Researcher: The target is a phage head-tail adapter protein, possibly a single domain of it, and the binder is an antibody Fv.

Target: MAGITLAQAQAQLDAYLAAEIAVLANQSYEISGRKFTRADLASIQLGIETWSNRVSLLSTRSQGRGRARTVVLGG

Starting design: VH: QVQLQESGPELVKPGASVKISCKASGYTSTLYFMSWVKQSNGKSLEWIGIIKFNNGETNYNQKFKGKATLTVDQASSTAYMQLNSLTSEDSAVYYCVRSDPFLFSDFYWGQGTTLTVSS VL: DIVLTQSPSSIYASLGERVTLTCKASQDIKSFLNWFQQKPGKSPKTLIYRASNLADGVPSRFSGGGSGQDYSLTISSLEFEDIGIYYCLQYYSFPDTFGGGTRLEIK

The predicted pose of the binder on its target:
Amino acid sequence: MAGITLAQAQAQLDAYLAAEIAVLANQSYEISGRKFTRADLASIQLGIETWSNRVSLLSTRSQGRGRARTVVLGG
Amino acid sequence: QVQLQESGPELVKPGASVKISCKASGYTSTLYFMSWVKQSNGKSLEWIGIIKFNNGETNYNQKFKGKATLTVDQASSTAYMQLNSLTSEDSAVYYCVRSDPFLFSDFYWGQGTTLTVSS
Amino acid sequence: DIVLTQSPSSIYASLGERVTLTCKASQDIKSFLNWFQQKPGKSPKTLIYRASNLADGVPSRFSGGGSGQDYSLTISSLEFEDIGIYYCLQYYSFPDTFGGGTRLEIK
Repeated sequence: MAGITLAQAQAQLDAYLAAEIAVLANQSYEISGRKFTRADLASIQLGIETWSNRVSLLSTRSQGRGRARTVVLGG
Repeated sequence: QVQLQESGPELVKPGASVKISCKASGYTSTLYFMSWVKQSNGKSLEWIGIIKFNNGETNYNQKFKGKATLTVDQASSTAYMQLNSLTSEDSAVYYCVRSDPFLFSDFYWGQGTTLTVSS
Repeated sequence: DIVLTQSPSSIYASLGERVTLTCKASQDIKSFLNWFQQKPGKSPKTLIYRASNLADGVPSRFSGGGSGQDYSLTISSLEFEDIGIYYCLQYYSFPDTFGGGTRLEIK
């Protein structure tokens, strides 16, 4: 059973969205020597879909548990 | 570890080669890295190299160039490490480590593969 | 290669005690540092990522701090299950490198 929190899923989604913006603007994206270019766009977009689905699922669970806040996604 | 399954222990002779596998399960995204780590004597940890899963791009610790070759098979979600020209100094536990590309929060370790090189 | 020096090499501490481990880098690594715990016979487990962020499922008594070249892991109140070896890892630049480890024992 994966122990991913809503906050962790949101952070992952935000990181993927930042990478997408960079490569769509014909920029490269690099972190810790790990480089990403426009050639990675399809993989980045698959990751966005994956993490968007997890954020959505975890937001529904969080609301159903009576917890405090849900992070609102732009878009 | 349900997400990473390494191949079983290996007992091999000096001069041989071995290919260790690491199968990832769970997530559909292929944008992650697989690193390989050597642990000698149950203590010393050394980073061998890293492979970018979506395109096979590698970066090696210079100490392991020529010793280790990293590959991936995206279709089976499996990473491989081949170790060549084995000596007793290659006897160790070898871990695969999956990491996310941007936050480095997901450092998931395989169960380890014990390699014994013995005459 | 970036060298990580962990100290002390061993700690003997009592249950409930506050314990601090250090990891010193040979250059600025911009907080690209993780902490791992390894219990005997087990794979390492990630405790802290990017110097100060608690990994999922890790008890809140663990915390990380520091920046630049100087990093620390703190256990606010030592528990019996915390016995093991603790490693730091830098991933600021290739090759990634580990510290030599700090062994934690309970008196």

Where is the site?

Modeller: It spans target helices carrying Gln12, Tyr16 and Asp40, and strands carrying Tyr29, Ile31, Arg34 and Phe36. Binder residues are marked VH or VL and numbered sequentially along each chain. The structures are computed, so every binding effect is a prediction rather than a measurement.

Researcher: What does VH T28S do in the first round?

Modeller: It is predicted to be tolerated, without benefit. In CDR-H1, VH Thr28 has no stable target contact, and serine only grazes target Thr50. The starting design remains the parent, which changes only when a variant improves on it.

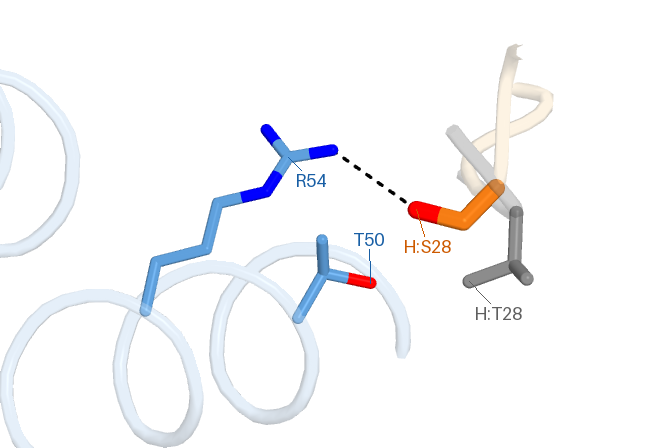
VH T28S near target Thr50 and Arg54, with the old side chain gray, the new one orange and target residues blue. In every panel, a dashed line is a polar contact in that particular model; the text follows the consensus of the predictions, so the two can differ.

Researcher: And VL F94H, in CDR-L3?

Modeller: That variant is expected to be a far weaker binder. VL Phe94 rests against target Gly33 and Arg34, whereas histidine yields no reliable pose. A more polar ring may suit that surface poorly.

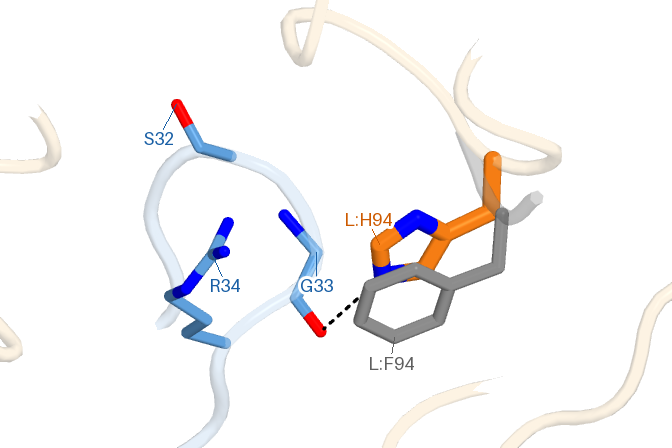
VL F94H with target Ser32, Gly33 and Arg34.

Researcher: What about VH I50Q, in CDR-H2?

Modeller: It roughly matches the parent in silico. Isoleucine skims target Arg34, and glutamine forms a hydrogen bond to it, with no evident net gain.

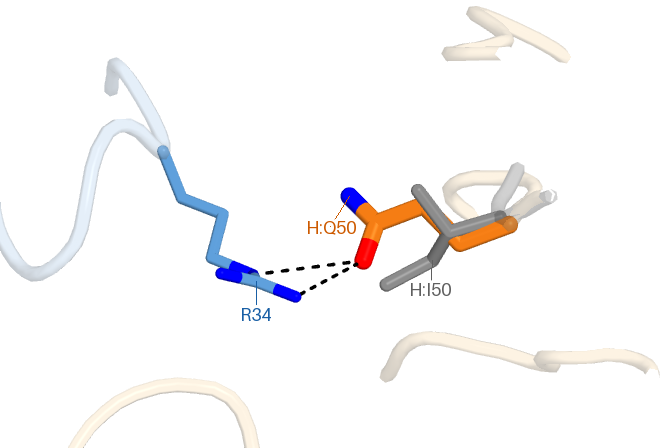
VH I50Q beside target Arg34.

Researcher: How does VH F102E/VL F94K fare?

Modeller: The pair is predicted to be severely damaging. VH Phe102, in CDR-H3, nestles among target Ala15, Tyr16, Ala19, Tyr29 and Phe36, and the variant cannot be placed confidently. Both edits exchange an aromatic ring for a charge, and this round cannot divide the blame.

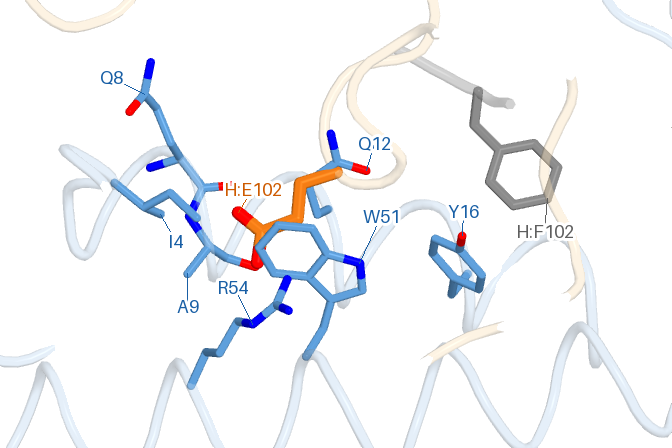
VH F102E, with the variant laid onto the parent's pose, amid target residues including Gln12, Tyr16 and Trp51.

Researcher: What follows from VH N55K?

Modeller: Predicted binding hardly changes. This CDR-H2 asparagine brushes target Asp40, and lysine stays peripheral near Ala39 and Asp40, forming no salt bridge.

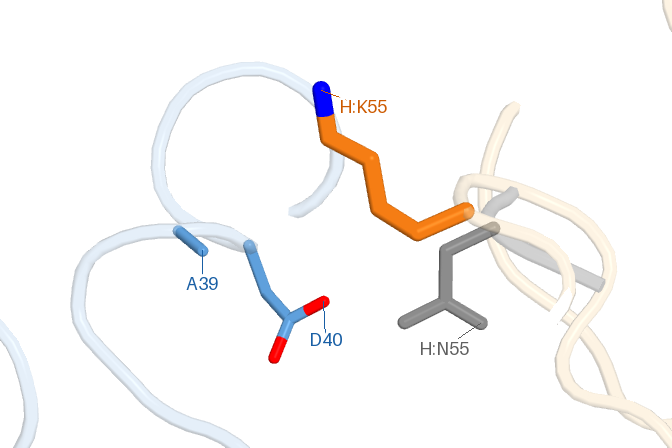
VH N55K near target Ala39 and Asp40.

Researcher: And VH F102T?

Modeller: It underperforms badly in silico, and no dependable pose emerges. Threonine is probably too small to fill the space that phenylalanine occupies between the target's helix and strands.

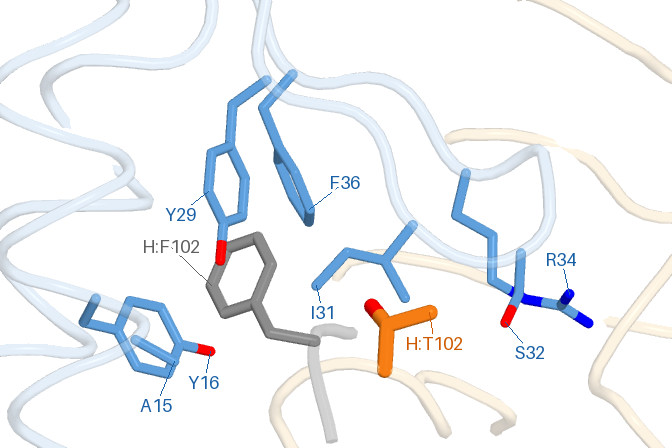
VH F102T with target residues including Tyr16, Tyr29 and Phe36.

Researcher: What happens with VH N54K/VL Y91N?

Modeller: This is expected to be a much weaker binder. VH Asn54 hydrogen-bonds to target Asp40 and Ser43, while lysine bonds to the Ala39 backbone and leans on Asp40. VL Asn91 loses the backbone hydrogen bond that tyrosine makes to target Ser32. Other contacts rearrange too, with VH Pro101 leaving target Tyr16, so neither edit can be singled out.

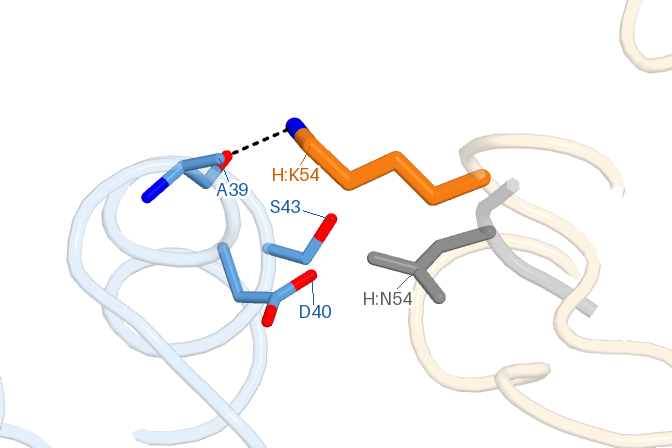
VH N54K with target Ala39, Asp40 and Ser43.

Researcher: What does VH F33E do in CDR-H1?

Modeller: It is predicted to be highly damaging. VH Phe33 lies against target Arg34 and Phe36, and glutamate leaves the pose uncertain. A charge complementary to arginine apparently cannot replace the ring's surface.

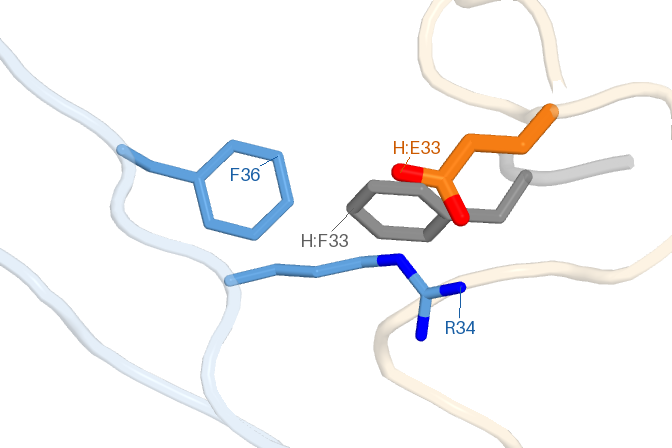
VH F33E beside target Arg34 and Phe36.

Researcher: And VH F33W?

Modeller: It outperforms the parent in silico and is carried forward. Tryptophan meets the same target residues, Arg34 and Phe36. Its broader ring plausibly covers them better, as aromatic faces suit both arginine and other rings.

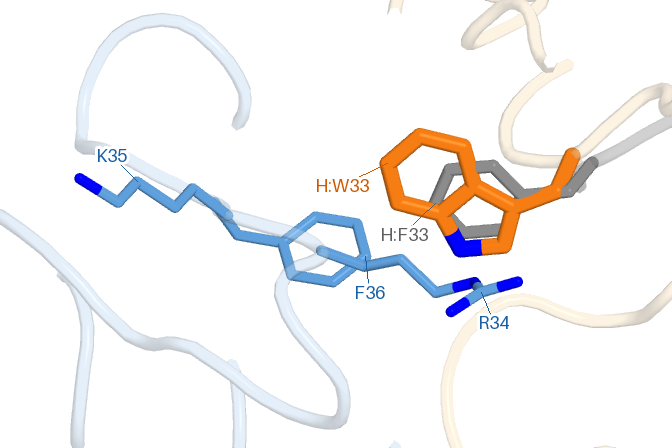
VH F33W with target Arg34, Lys35 and Phe36.

Researcher: How does VH F102S do on that parent?

Modeller: A far weaker binder is expected. No trustworthy pose remains, probably because small, polar serine cannot reproduce phenylalanine's contacts with target Tyr16, Tyr29 and Phe36.

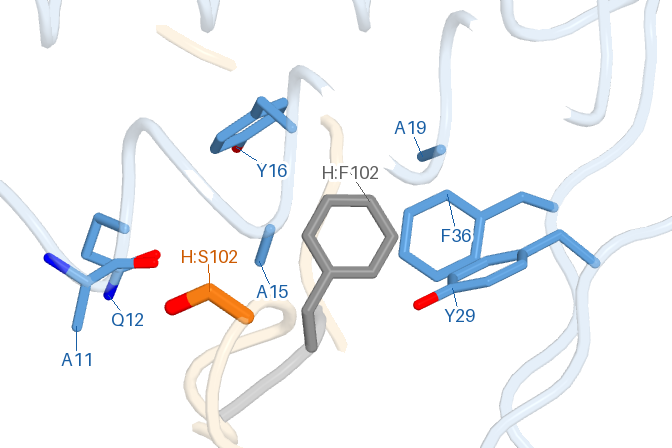
VH F102S with target residues including Ala15, Tyr16, Tyr29 and Phe36.

Researcher: What about VH D106N, in CDR-H3?

Modeller: It is predicted to be advantageous and joins the parent. Aspartate only grazes target Gln12, whereas asparagine hydrogen-bonds to Arg34. The pose also shifts: VH Ser99 gains a hydrogen bond to target Arg34 and VH Pro101 a backbone one to target Gln12, while contacts such as VH Tyr27 with target Arg54 disappear. The benefit may come from this wider resettling.

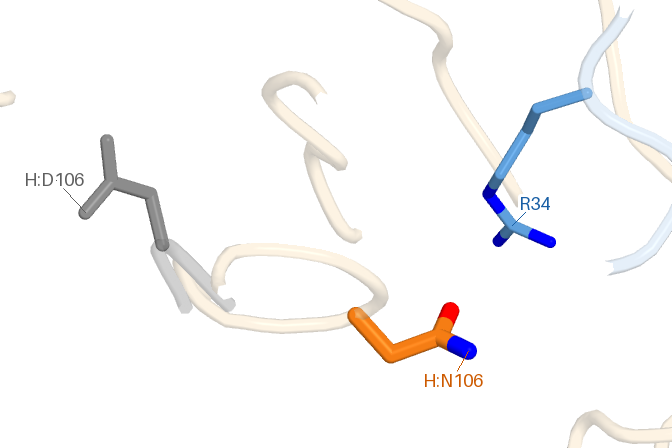
VH D106N near target Arg34, with the old binder laid onto the new pose.

Researcher: And VL D56M/D96E?

Modeller: The variant is expected to be a stronger binder, and both edits are kept. In CDR-L2, methionine touches target Ala2, as VL Asp56 does. In CDR-L3, VL Asp96 scarcely reaches target Arg34 in this parent, while the longer glutamate forms a salt bridge. VH Ile50 and Ser99 also settle against that arginine. This round alone cannot separate the edits.

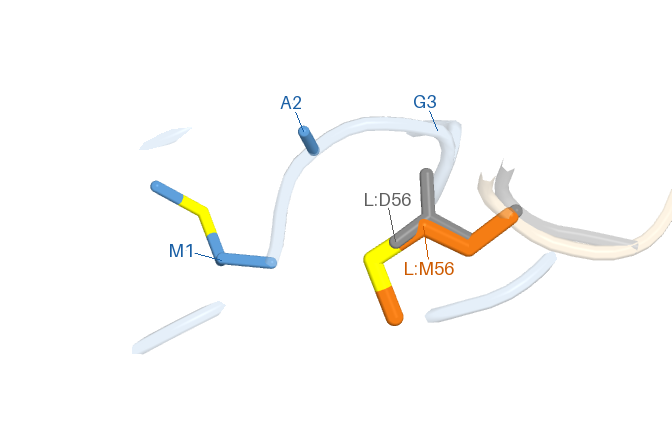
VL D56M with target Met1, Ala2 and Gly3.

Researcher: What does VH N106M change?

Modeller: Little: it is predicted to be tolerated, and asparagine stays. By now VH Asn106 only brushes target Arg34, as does methionine, so its earlier hydrogen bond seems dispensable.

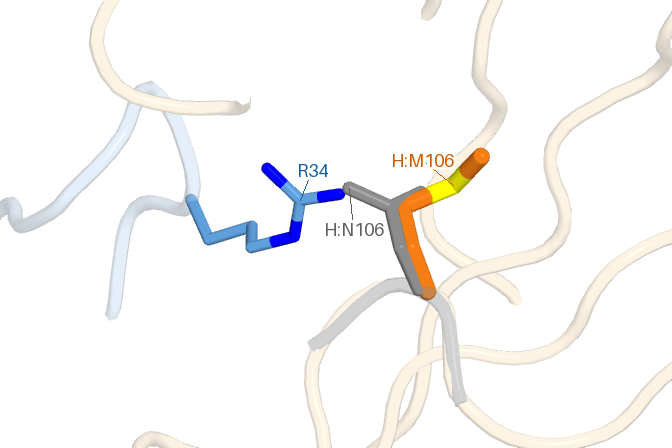
VH N106M beside target Arg34.

Researcher: And VL F32Y, in CDR-L1?

Modeller: It runs about level with the parent in silico and is not adopted. Both rings contact target Ile31. Tyrosine gives up the contact with target Ser32, which gains a backbone hydrogen bond with VL Tyr91.

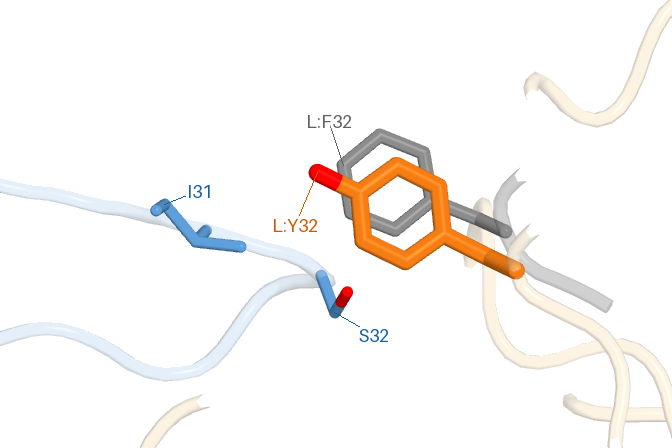
VL F32Y with target Ile31 and Ser32.

Researcher: What about the reversal VL M56D?

Modeller: Predicted binding is about the same, so methionine remains. Aspartate merely skirts target Ala2 and Gly3, and losing methionine's closer contact costs little. That points to VL D96E as the source of the pair's gain.

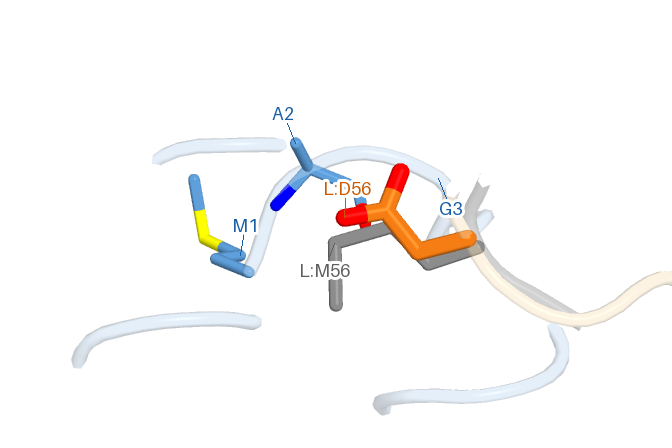
VL M56D with target Met1, Ala2 and Gly3.

Researcher: How does VH F102Y fare?

Modeller: It underperforms by a wide margin in silico. Phenylalanine now contacts target Gln12, Ala15, Tyr16, Tyr29, Ile31 and Phe36, but tyrosine only grazes Ala15, and VH Pro101 loses its bond to target Gln12. The pocket seems unable to accommodate the hydroxyl's bulk or polarity.

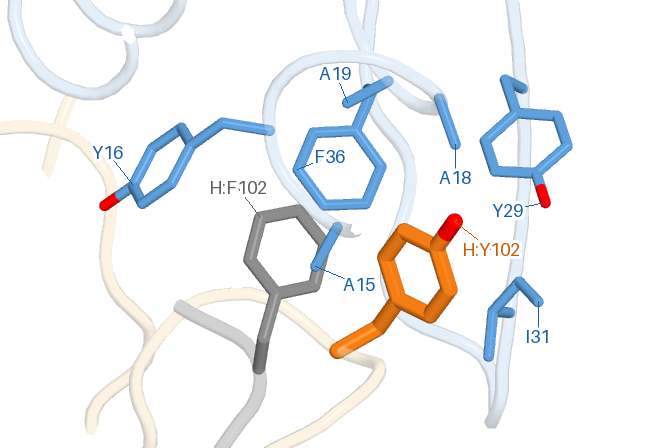
VH F102Y with target residues including Ala15, Tyr16, Tyr29 and Phe36.

Researcher: And VH W33E?

Modeller: The edit is predicted to be very damaging. Glutamate makes a salt bridge with target Arg34 but loses tryptophan's contact with Phe36, and the bridge from VH Lys52 to target Asp40 breaks. As with VH F33E, aromatic surface appears to matter more here than charge.

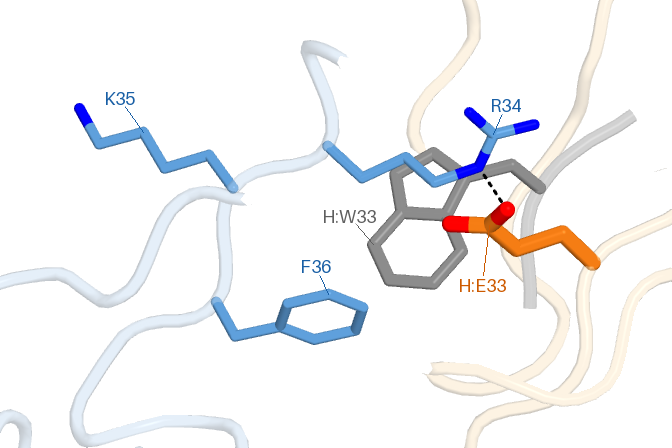
VH W33E with target Arg34, Lys35 and Phe36.

Researcher: Which design is best overall?

Modeller: The one carrying VH F33W/D106N and VL D56M/D96E. It is expected to be a far stronger binder than the start, and its interface is modelled with confidence.

Final design: VH: QVQLQESGPELVKPGASVKISCKASGYTSTLYWMSWVKQSNGKSLEWIGIIKFNNGETNYNQKFKGKATLTVDQASSTAYMQLNSLTSEDSAVYYCVRSDPFLFSNFYWGQGTTLTVSS VL: DIVLTQSPSSIYASLGERVTLTCKASQDIKSFLNWFQQKPGKSPKTLIYRASNLAMGVPSRFSGGGSGQDYSLTISSLEFEDIGIYYCLQYYSFPETFGGGTRLEIK

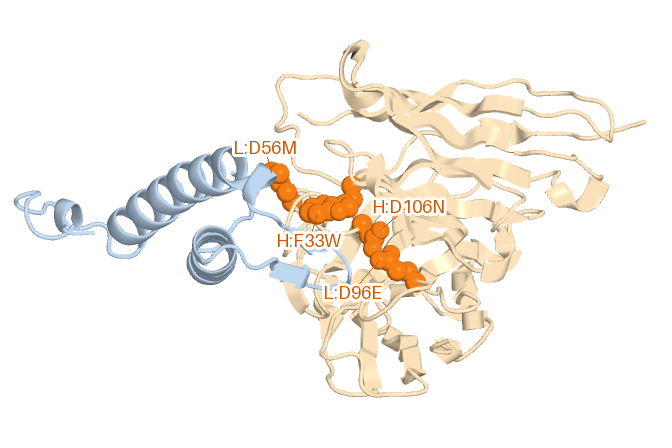
The final complex, with the target pale blue, the binder pale orange and side chains that differ from the start as orange spheres.

Researcher: What does this target want from a binder?

Modeller: The predictions favor phenylalanine at VH 102, in the pocket lined by target Tyr16, Tyr29 and Phe36, and tryptophan at VH 33, against target Arg34 and Phe36. They also favor phenylalanine at VL 94, beside target Gly33, and apparently glutamate at VL 96, long enough to pair with target Arg34. At VH 106, neutral asparagine beats aspartate, and methionine does about as well. VH Lys52 bridges to target Asp40, though no edit tests it directly.

They argue against shrinking VH Phe102 or adding a hydroxyl to it, placing glutamate at VH 33, or placing histidine at VL 94. Edits at the margins, at VH 28, VH 55 and VL 56, change little, and a new hydrogen bond or salt bridge is no assurance of better predicted binding, especially when it costs an aromatic contact.